The target is the bacteriophage protein Gp15. Its site here combines a helical patch rich in lysine and arginine with neighbouring strands and loops, and the starting binder is an 88-residue helical miniprotein.

Target sequence: MGVLTDIPCNKVITDKSKFVINPAYDTVLEVQKLYKEDTLTEFEKIDQALKMLVRNKWNLRLLNPEEKQKLLSVITKRYVEVEKRPQIKKSPFPVLDFEKDGDYIYASFMQAYKIDLIEEQGRLPWKKFLYLFNGLPADTKIKQIMRIRQMPVPEYNGKNSKEIQEINEMKSYYALPVEGGGGQSGLDLLFHTLEGMAKR

Starting binder: MTKEELIQKIREAMETLDPKKVRNVISADAEDLKEYGVEDIEDLLESAEFLVDIADDSDDDDDEEDEEDVKEMLKLLLEALLREVEAN

Predicted complex (target, then binder):
């Protein structure tokens, strides 16, 4: 798919209705929070996610639960999922969290683009937000923090104990909680759930 | 008002499919709609207001496809609404 040549379409057509979608970055982040919620069933999450993402939400009552699941799958595939690139090496620690790093991301968008993300709530599509985020210059705050989280600690060579201490202090200051044993981002949970319901 | 009077107002709105008229009927009669069993009235109001907003935005560029889309979405909204009122 060509990002620059694709014509944006905010409508999803089903047998029962057309649905107008607003996949704003802040709405997608709320869907991510929703999919971390332990007290809701899968179909309750689907209902709430659709009410967040669909503008003409009253027409959702025309759909049965299976049709709602399929609609959400189309929406996420079209407006939320991005092409994953192969990774040669993964960091053993979390590098980025869009919720916990929000203040750094806000400052970085203002620094680099003069974009006030609070004013862009409800407007800036998730994929555009991601393209802009990935394009942030290396001297923006969030990119500096990501680099600190990813950088290796040098091996002790007899002379570099101060350098090692400073690096560890920076890593400790910016550390994200480690999600051992099964923690997942809310978007990963959403995608995994929808893949399982679609079966194979 | 009576259930039959409300049904008639909804059917009259279906004849024109004017977003502002539909929004006005829903807003003015929201409590009657709740009384006759319509759930999620806030979602209904938001959906109607959204369709007004689309219609207002497209006034400046003469996009006939947007007008037809708005009318189709309004028709489906009103048909579902009528079905719920009639069932209760």
């Amino acid at each position: 798919m060509g990002v620059l040549t694709d014509i944006p379409c905010n409508k999803v057509i089903t047998d029962k209705s057309k649905f107008v979608i607003n996949p704003a970055y802040d709405t997608v982040l709320e869907v991510q929070k929703l999919y971390k919620e332990d007290t809701l069933t899968e179909f309750e999450k689907i209902d709430q996610a659709l009410k967040m993402l669909v503008r003409n939400k009253w027409n959702l009552r025309l759909l049965n639960p299976e049709e709602k699941q399929k609609l959400l799958s189309v929406i996420t595939k079209r407006y939320v999922e991005v092409e994953k690139r192969p990774q040669i090496k993964k960091s053993p620690f979390p590098v980025l969290d869009f919720e916990k790093d929000g203040d750094y991301i806000y400052a970085s968008f203002m620094q680099a683009y003069k974009i006030d993300l609070i004013e862009e709530q409800g407007r800036l599509p998730w994929k555009k937000f991601l393209y802009l985020f990935n394009g942030l210059p290396a001297d923006t705050k969030i990119k500096q923090i990501m680099r600190i989280r990813q950088m290796p600690v040098p091996e002790y060579n007899g002379k570099n104990s101060k350098e090692i201490q400073e690096i560890n202090e920076m890593k400790s200051y910016y550390a994200l909680p480690v999600e051992g044993g099964g923690g997942q981002s809310g978007l990963d949970l959403l995608f995994h759930t929808l893949e399982g319901m679609a079966k194979r | 008002m009576t259930k039959e009077e409300l049904i008639q107002k909804i059917r009259e709105a279906m004849e024109t499919l004017d977003p502002k008229k539909v929004r006005n009927v829903i807003s003015a009669d929201a409590e009657d709609l709740k009384e006759y069993g319509v759930e999620d009235i806030e979602d209904l109001l938001e959906s109607a207001e959204f369709l007004v907003d689309i219609a207002d935005d497209s006034d400046d560029d003469d996009d006939e496809e947007d007008e037809e889309d708005v009318k189709e979405m309004l028709k489906l909204l009103l048909e579902a609404l009528l079905r719920e009122v009639e069932a209760n």

The binder's third and fourth helices face the site, which runs from the target's Lys11, Lys18 and Val20 to Asn56, Trp58 and Arg61. Every structure and outcome here is computed, and none has been confirmed by experiment.

Does making Leu51Tyr and Leu76Thr together leave binding intact? Yes, and it is predicted to improve it. The binder's Leu51, in helix 3, has no lasting contact, whereas tyrosine reaches the target's Asn56, resting against it and forming a hydrogen bond. In helix 4, Thr76 touches the target's Ser17 just as leucine does. The tyrosine's reach and polar tip offer a plausible explanation, but neither swap is tested alone. Both carry forward into the current lead.

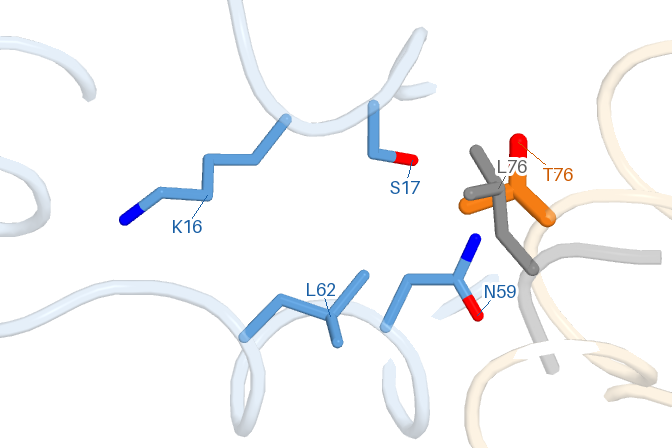
Leu76Thr near the target's Lys16, Ser17, Asn59 and Leu62, with the old side chain gray, the new one orange and target residues blue. Throughout, dashed lines are the polar contacts of just the one model drawn; the text follows the consensus of the predictions, so the two can differ.

Is complex formation favoured or disfavoured by Leu77Ser? Favoured, in the prediction. Leucine at this helix 4 position leans on the target's Trp58. Serine instead makes a backbone hydrogen bond with Trp58 and a hydrogen bond to the target's Asn59, while the binder's Val38 comes to rest on the tryptophan. Some contacts elsewhere are lost, but a small polar residue seems to suit this spot. Ser77 is kept.

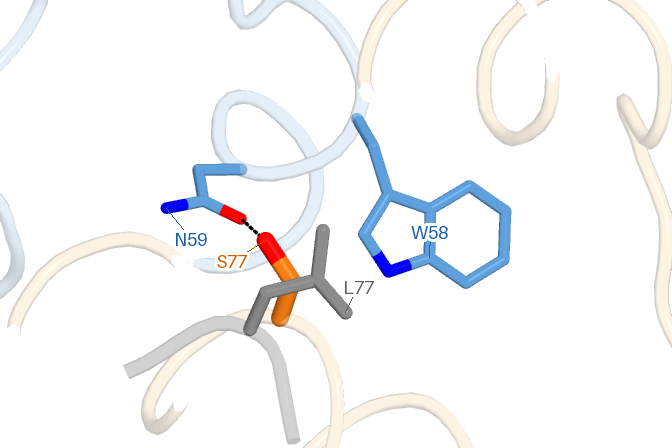
Leu77Ser beside the target's Trp58 and Asn59.

Which binds more tightly, the current lead or a variant with Glu39Gly and Asp57Ile? Neither; they look equivalent in the model. The binder's loop residue Glu39 only grazes the target's Trp58 and Arg61, and glycine makes a backbone hydrogen bond with Trp58 to no evident benefit. Binder position 57, in helix 3, has no stable contact either way. Both swaps are dropped.

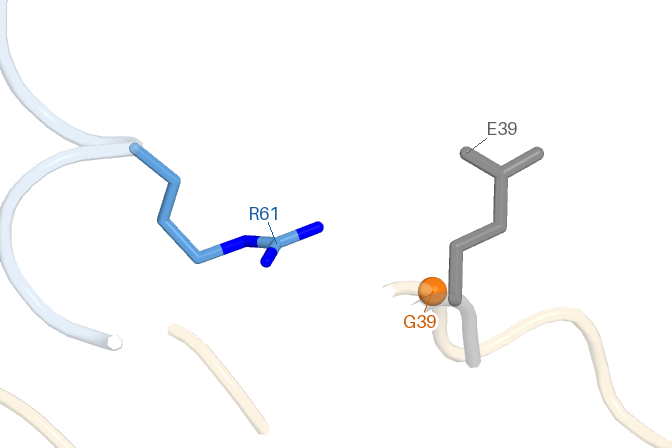
Glu39Gly near the target's Arg61.

Does binding survive Ser47Thr? Yes, and the predicted binding improves. In helix 3, the binder's Ser47 sits against the target's Asn56 and hydrogen bonds to the backbone of its Lys57 and Trp58. Threonine keeps all of this and also presses against Trp58. Its extra methyl group probably adds nonpolar contact without sacrificing the hydroxyl. Thr47 joins the current lead.

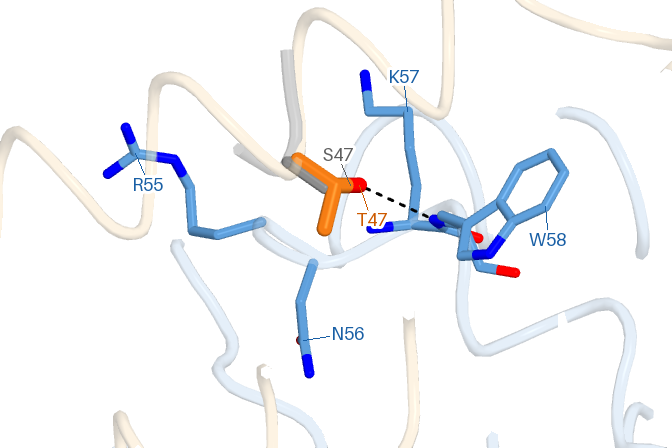
Ser47Thr with the target's Arg55, Asn56, Lys57 and Trp58.

Does Ala80Ile help or hinder complex formation? Neither; predicted formation is unaffected. Alanine in the binder's helix 4 touches the target's Leu62, and the larger isoleucine also reaches Trp58, Asn59 and Arg61. The added contact brings no clear gain, so Ala80 stays.

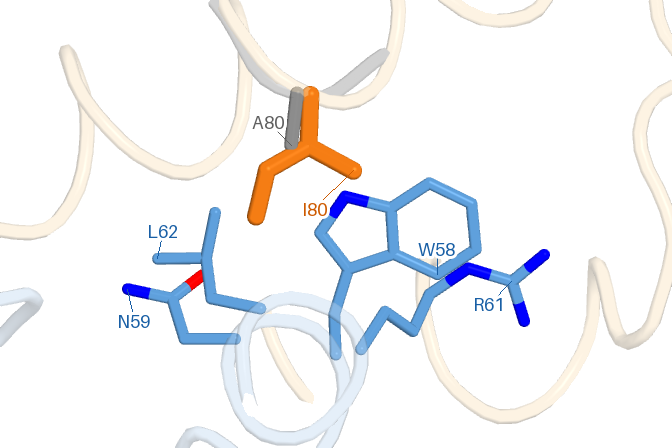
Ala80Ile among the target's Trp58, Asn59, Arg61 and Leu62.

Is Glu84Asp or the current lead the tighter binder? The model puts them about level. The binder's Glu84, late in helix 4, lies against the target's Trp58 and Arg61 and forms a salt bridge with the arginine. The shorter aspartate retains only the bridge, suggesting that the packing here matters little. The swap is set aside.

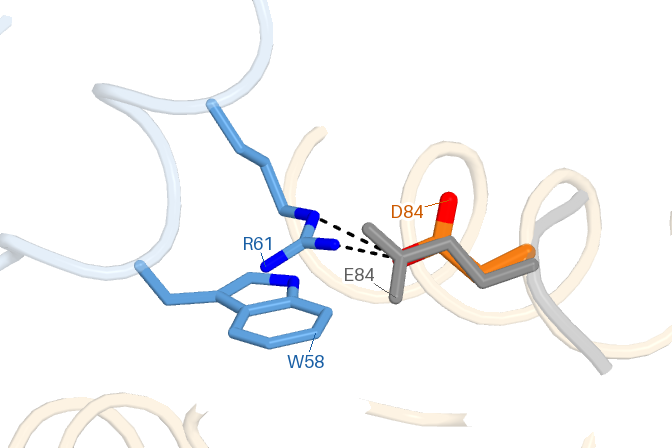
Glu84Asp beside the target's Trp58 and Arg61.

Do Glu46Asn and Ser77His together leave binding intact? No, they are predicted to impair it. In the binder's helix 3, Asn46 loses the glutamate's salt bridge to the target's Lys57. His77 rests on the target's Trp58, much as leucine once did, but gives up serine's hydrogen bonds with Trp58 and Asn59. Either loss could be responsible, and neither swap is kept.

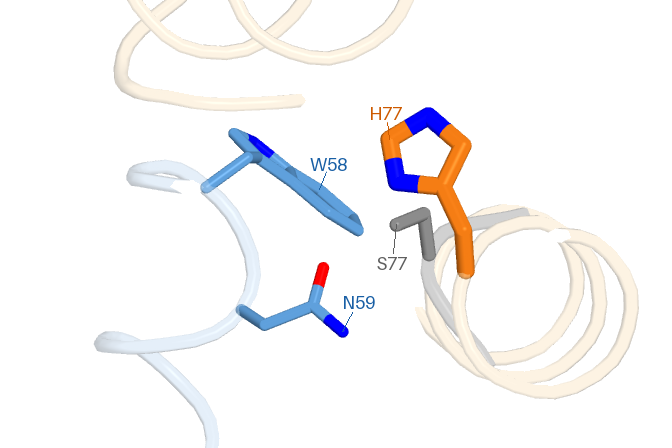
Ser77His beside the target's Trp58 and Asn59.

Is the complex favoured or disfavoured by Met14Ile? Neither, by the prediction. This position in the binder's first helix makes no lasting target contact with either hydrophobic side chain. Met14 remains.

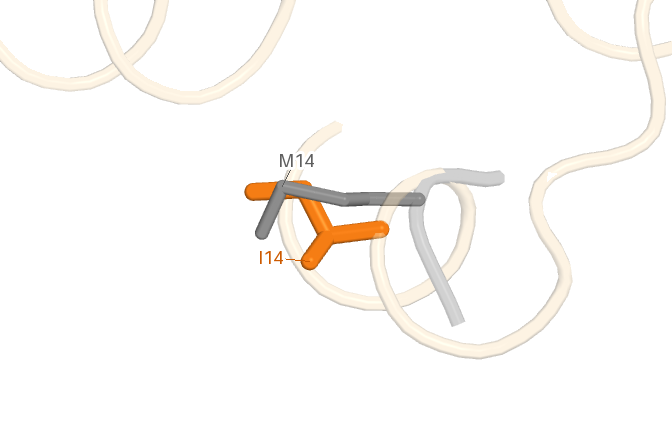
Met14Ile, with no target residue close enough to draw.

Compare Asp69Gln with the current lead: which holds the target more tightly? They are expected to bind about equally. The binder's Asp69, in helix 4, nestles against the target's Lys11 and Lys18 and forms salt bridges with both. Neutral glutamine manages only a hydrogen bond to Lys11, so these charge pairs appear dispensable. The current lead stands.

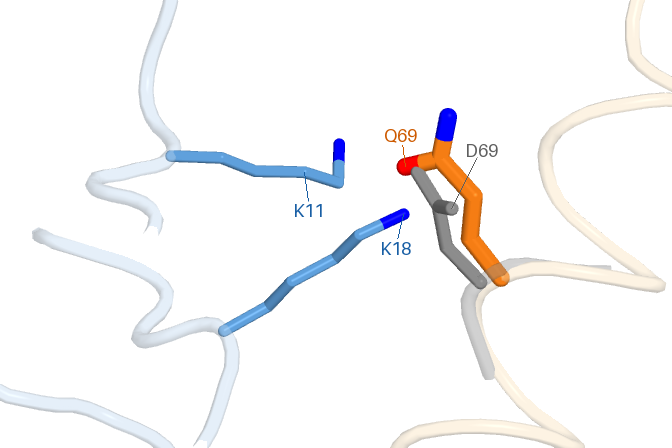
Asp69Gln facing the target's Lys11 and Lys18.

Does binding withstand Phe50Pro? No, predicted binding becomes far weaker. The binder's Phe50 lays its ring against the target's Val20, Arg55 and Asn56, and proline holds none of these contacts. Proline also lacks the backbone hydrogen that a helix relies on, so the damage may reflect both lost packing and a distorted helix 3. Phe50 stays.

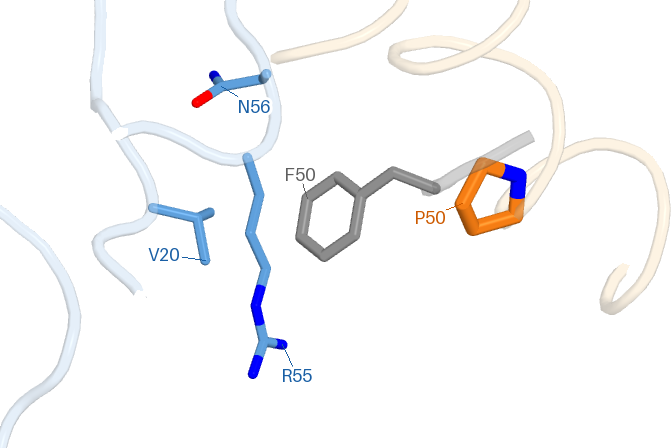
Phe50Pro with the target's Val20, Arg55 and Asn56.

Does Glu46Ser make the complex more or less favourable? Neither, in the model. Serine only brushes the target's Lys57, so the binder's salt bridge there disappears at little cost. That points to His77 as the likelier cause of the earlier paired loss, although Asn46 is never tested alone. Glu46 is retained.

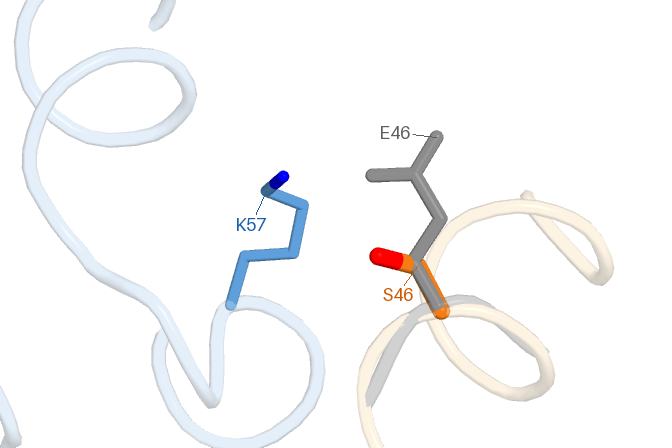
Glu46Ser near the target's Lys57.

Which binds better, Asp66Asn or the current lead? The prediction does not separate them. In the binder's helix 4, a salt bridge to the target's Lys11 becomes a hydrogen bond, and a neutral polar group seems to serve about as well. The swap is not adopted.

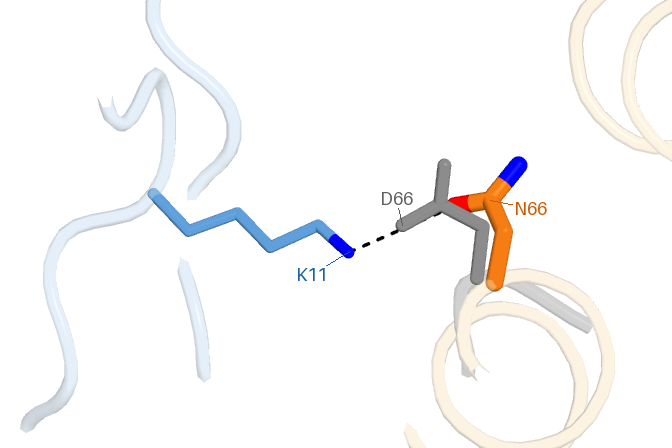
Asp66Asn facing the target's Lys11.

Does Leu81His leave binding intact? No, it is predicted to impair it severely. The binder's Leu81, in helix 4, sits against the target's Trp58, which histidine scarcely reaches. The binder's Tyr51 gains hydrogen bonds to the target's Asn56 and Asn59, but these do not rescue it. A polar ring is probably a poor substitute for leucine's greasy surface beside tryptophan. Leu81 stays.

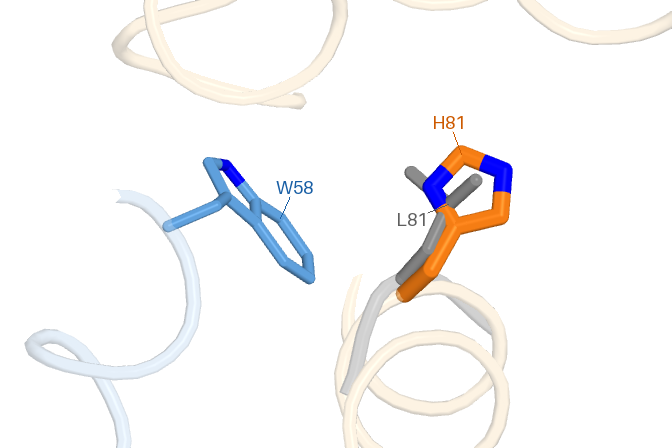
Leu81His beside the target's Trp58.

Is complex formation favoured or disfavoured by Glu84Asn? Neither; the computed outcome hardly moves. Asparagine loses the contact with the target's Trp58 and the salt bridge to its Arg61, which it now just skims. Taken with the aspartate result, this suggests that binder position 84 needs neither length nor charge. Glu84 is left in place.

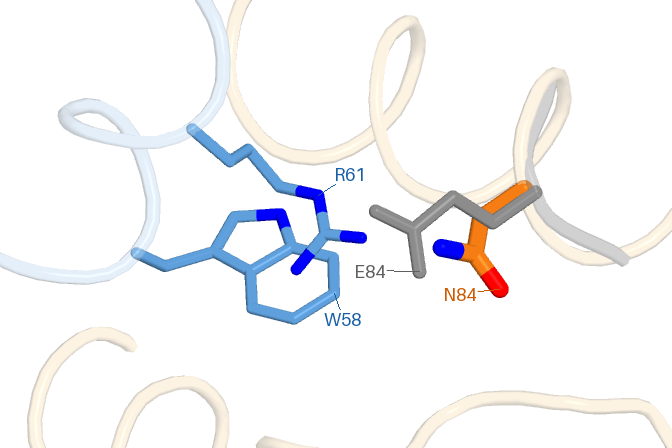
Glu84Asn near the target's Trp58 and Arg61.

Between Asp40Met and the current lead, which binds more tightly? They are predicted to be much alike. The binder's loop residue Asp40 forms salt bridges with the target's Lys51 and Arg61, while methionine makes only glancing contact with those residues and Trp58. Exposed salt bridges often contribute little because water competes for the charges, which may apply here. Asp40 remains.

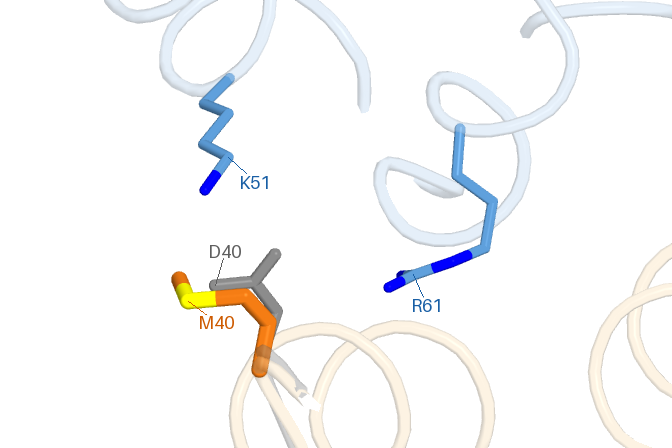
Asp40Met near the target's Lys51 and Arg61.

Is binding preserved with Asp40Glu and Glu67Met? Yes, it is essentially untouched in the model. The binder's Glu40 maintains the salt bridges to the target's Lys51 and Arg61, and position 67, in helix 4, has no stable contact before or after. Neither swap is carried forward.

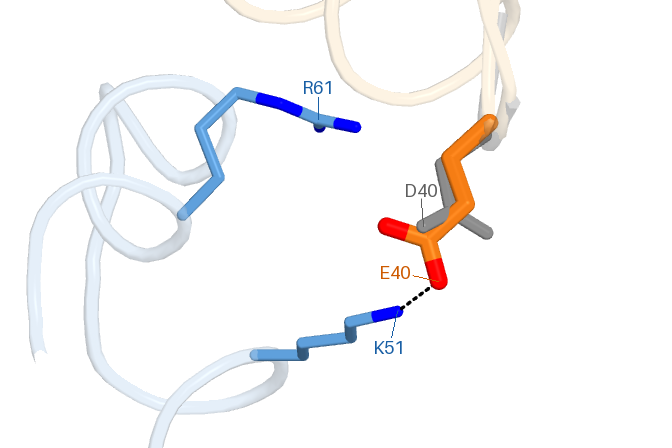
Asp40Glu facing the target's Lys51 and Arg61.

Does Glu72Thr help or hinder complex formation? Neither, according to the prediction. The binder's Glu72, in helix 4, forms a salt bridge with the target's Lys18, while the shorter, neutral threonine has no lasting contact. This charge pair also looks expendable, and the current lead is unchanged.

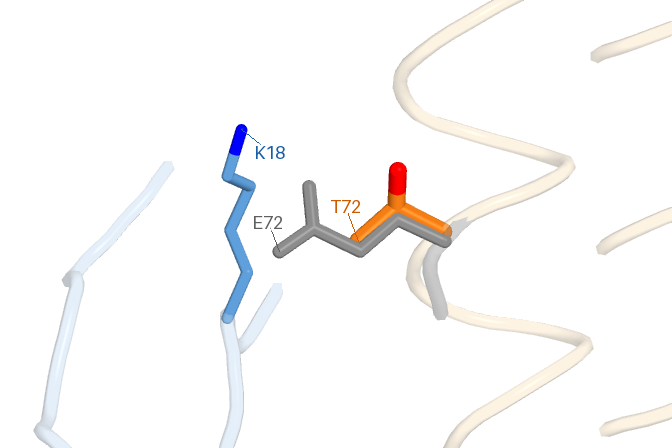
Glu72Thr near the target's Lys18.

The best design overall carries Ser47Thr, Leu51Tyr, Leu76Thr and Leu77Ser. It is predicted to bind far better than the starting binder, with a confidently modelled interface.

Final binder: MTKEELIQKIREAMETLDPKKVRNVISADAEDLKEYGVEDIEDLLETAEFYVDIADDSDDDDDEEDEEDVKEMLKTSLEALLREVEAN

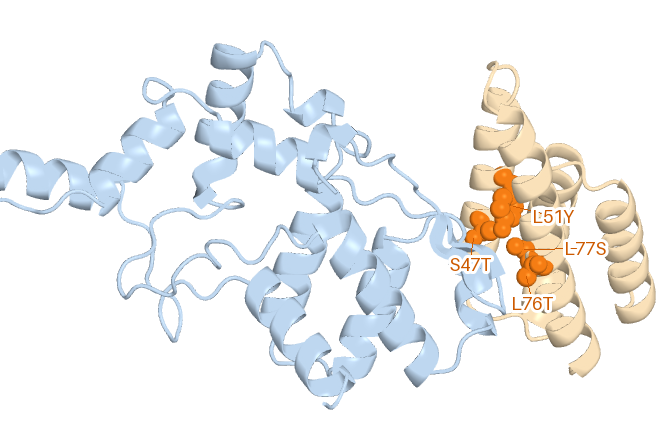
The final complex, with the target pale blue, the binder pale orange and the side chains that differ from the start as orange spheres.

The predictions favour a binder that fits closely around the target's Asn56, Trp58 and Asn59. On helix 3, that means threonine at 47, to hydrogen bond to the target's backbone while touching Trp58, and phenylalanine at 50, against the target's Val20, Arg55 and Asn56. On helix 4, it means a small hydrogen-bonding serine at 77 and a hydrophobic leucine at 81. Tyr51 and Thr76 are favoured as a pair, with their separate shares unknown.

The binder's acidic residues at 40, 46, 66, 69, 72 and 84 complement the target's positive charges, yet each can be neutralised alone with little predicted effect; removing them all is untested. Extra bulk at 80 brings no clear gain. The predictions argue most strongly against proline at 50 and histidine at 81, and more tentatively against returning to a bulky side chain at 77.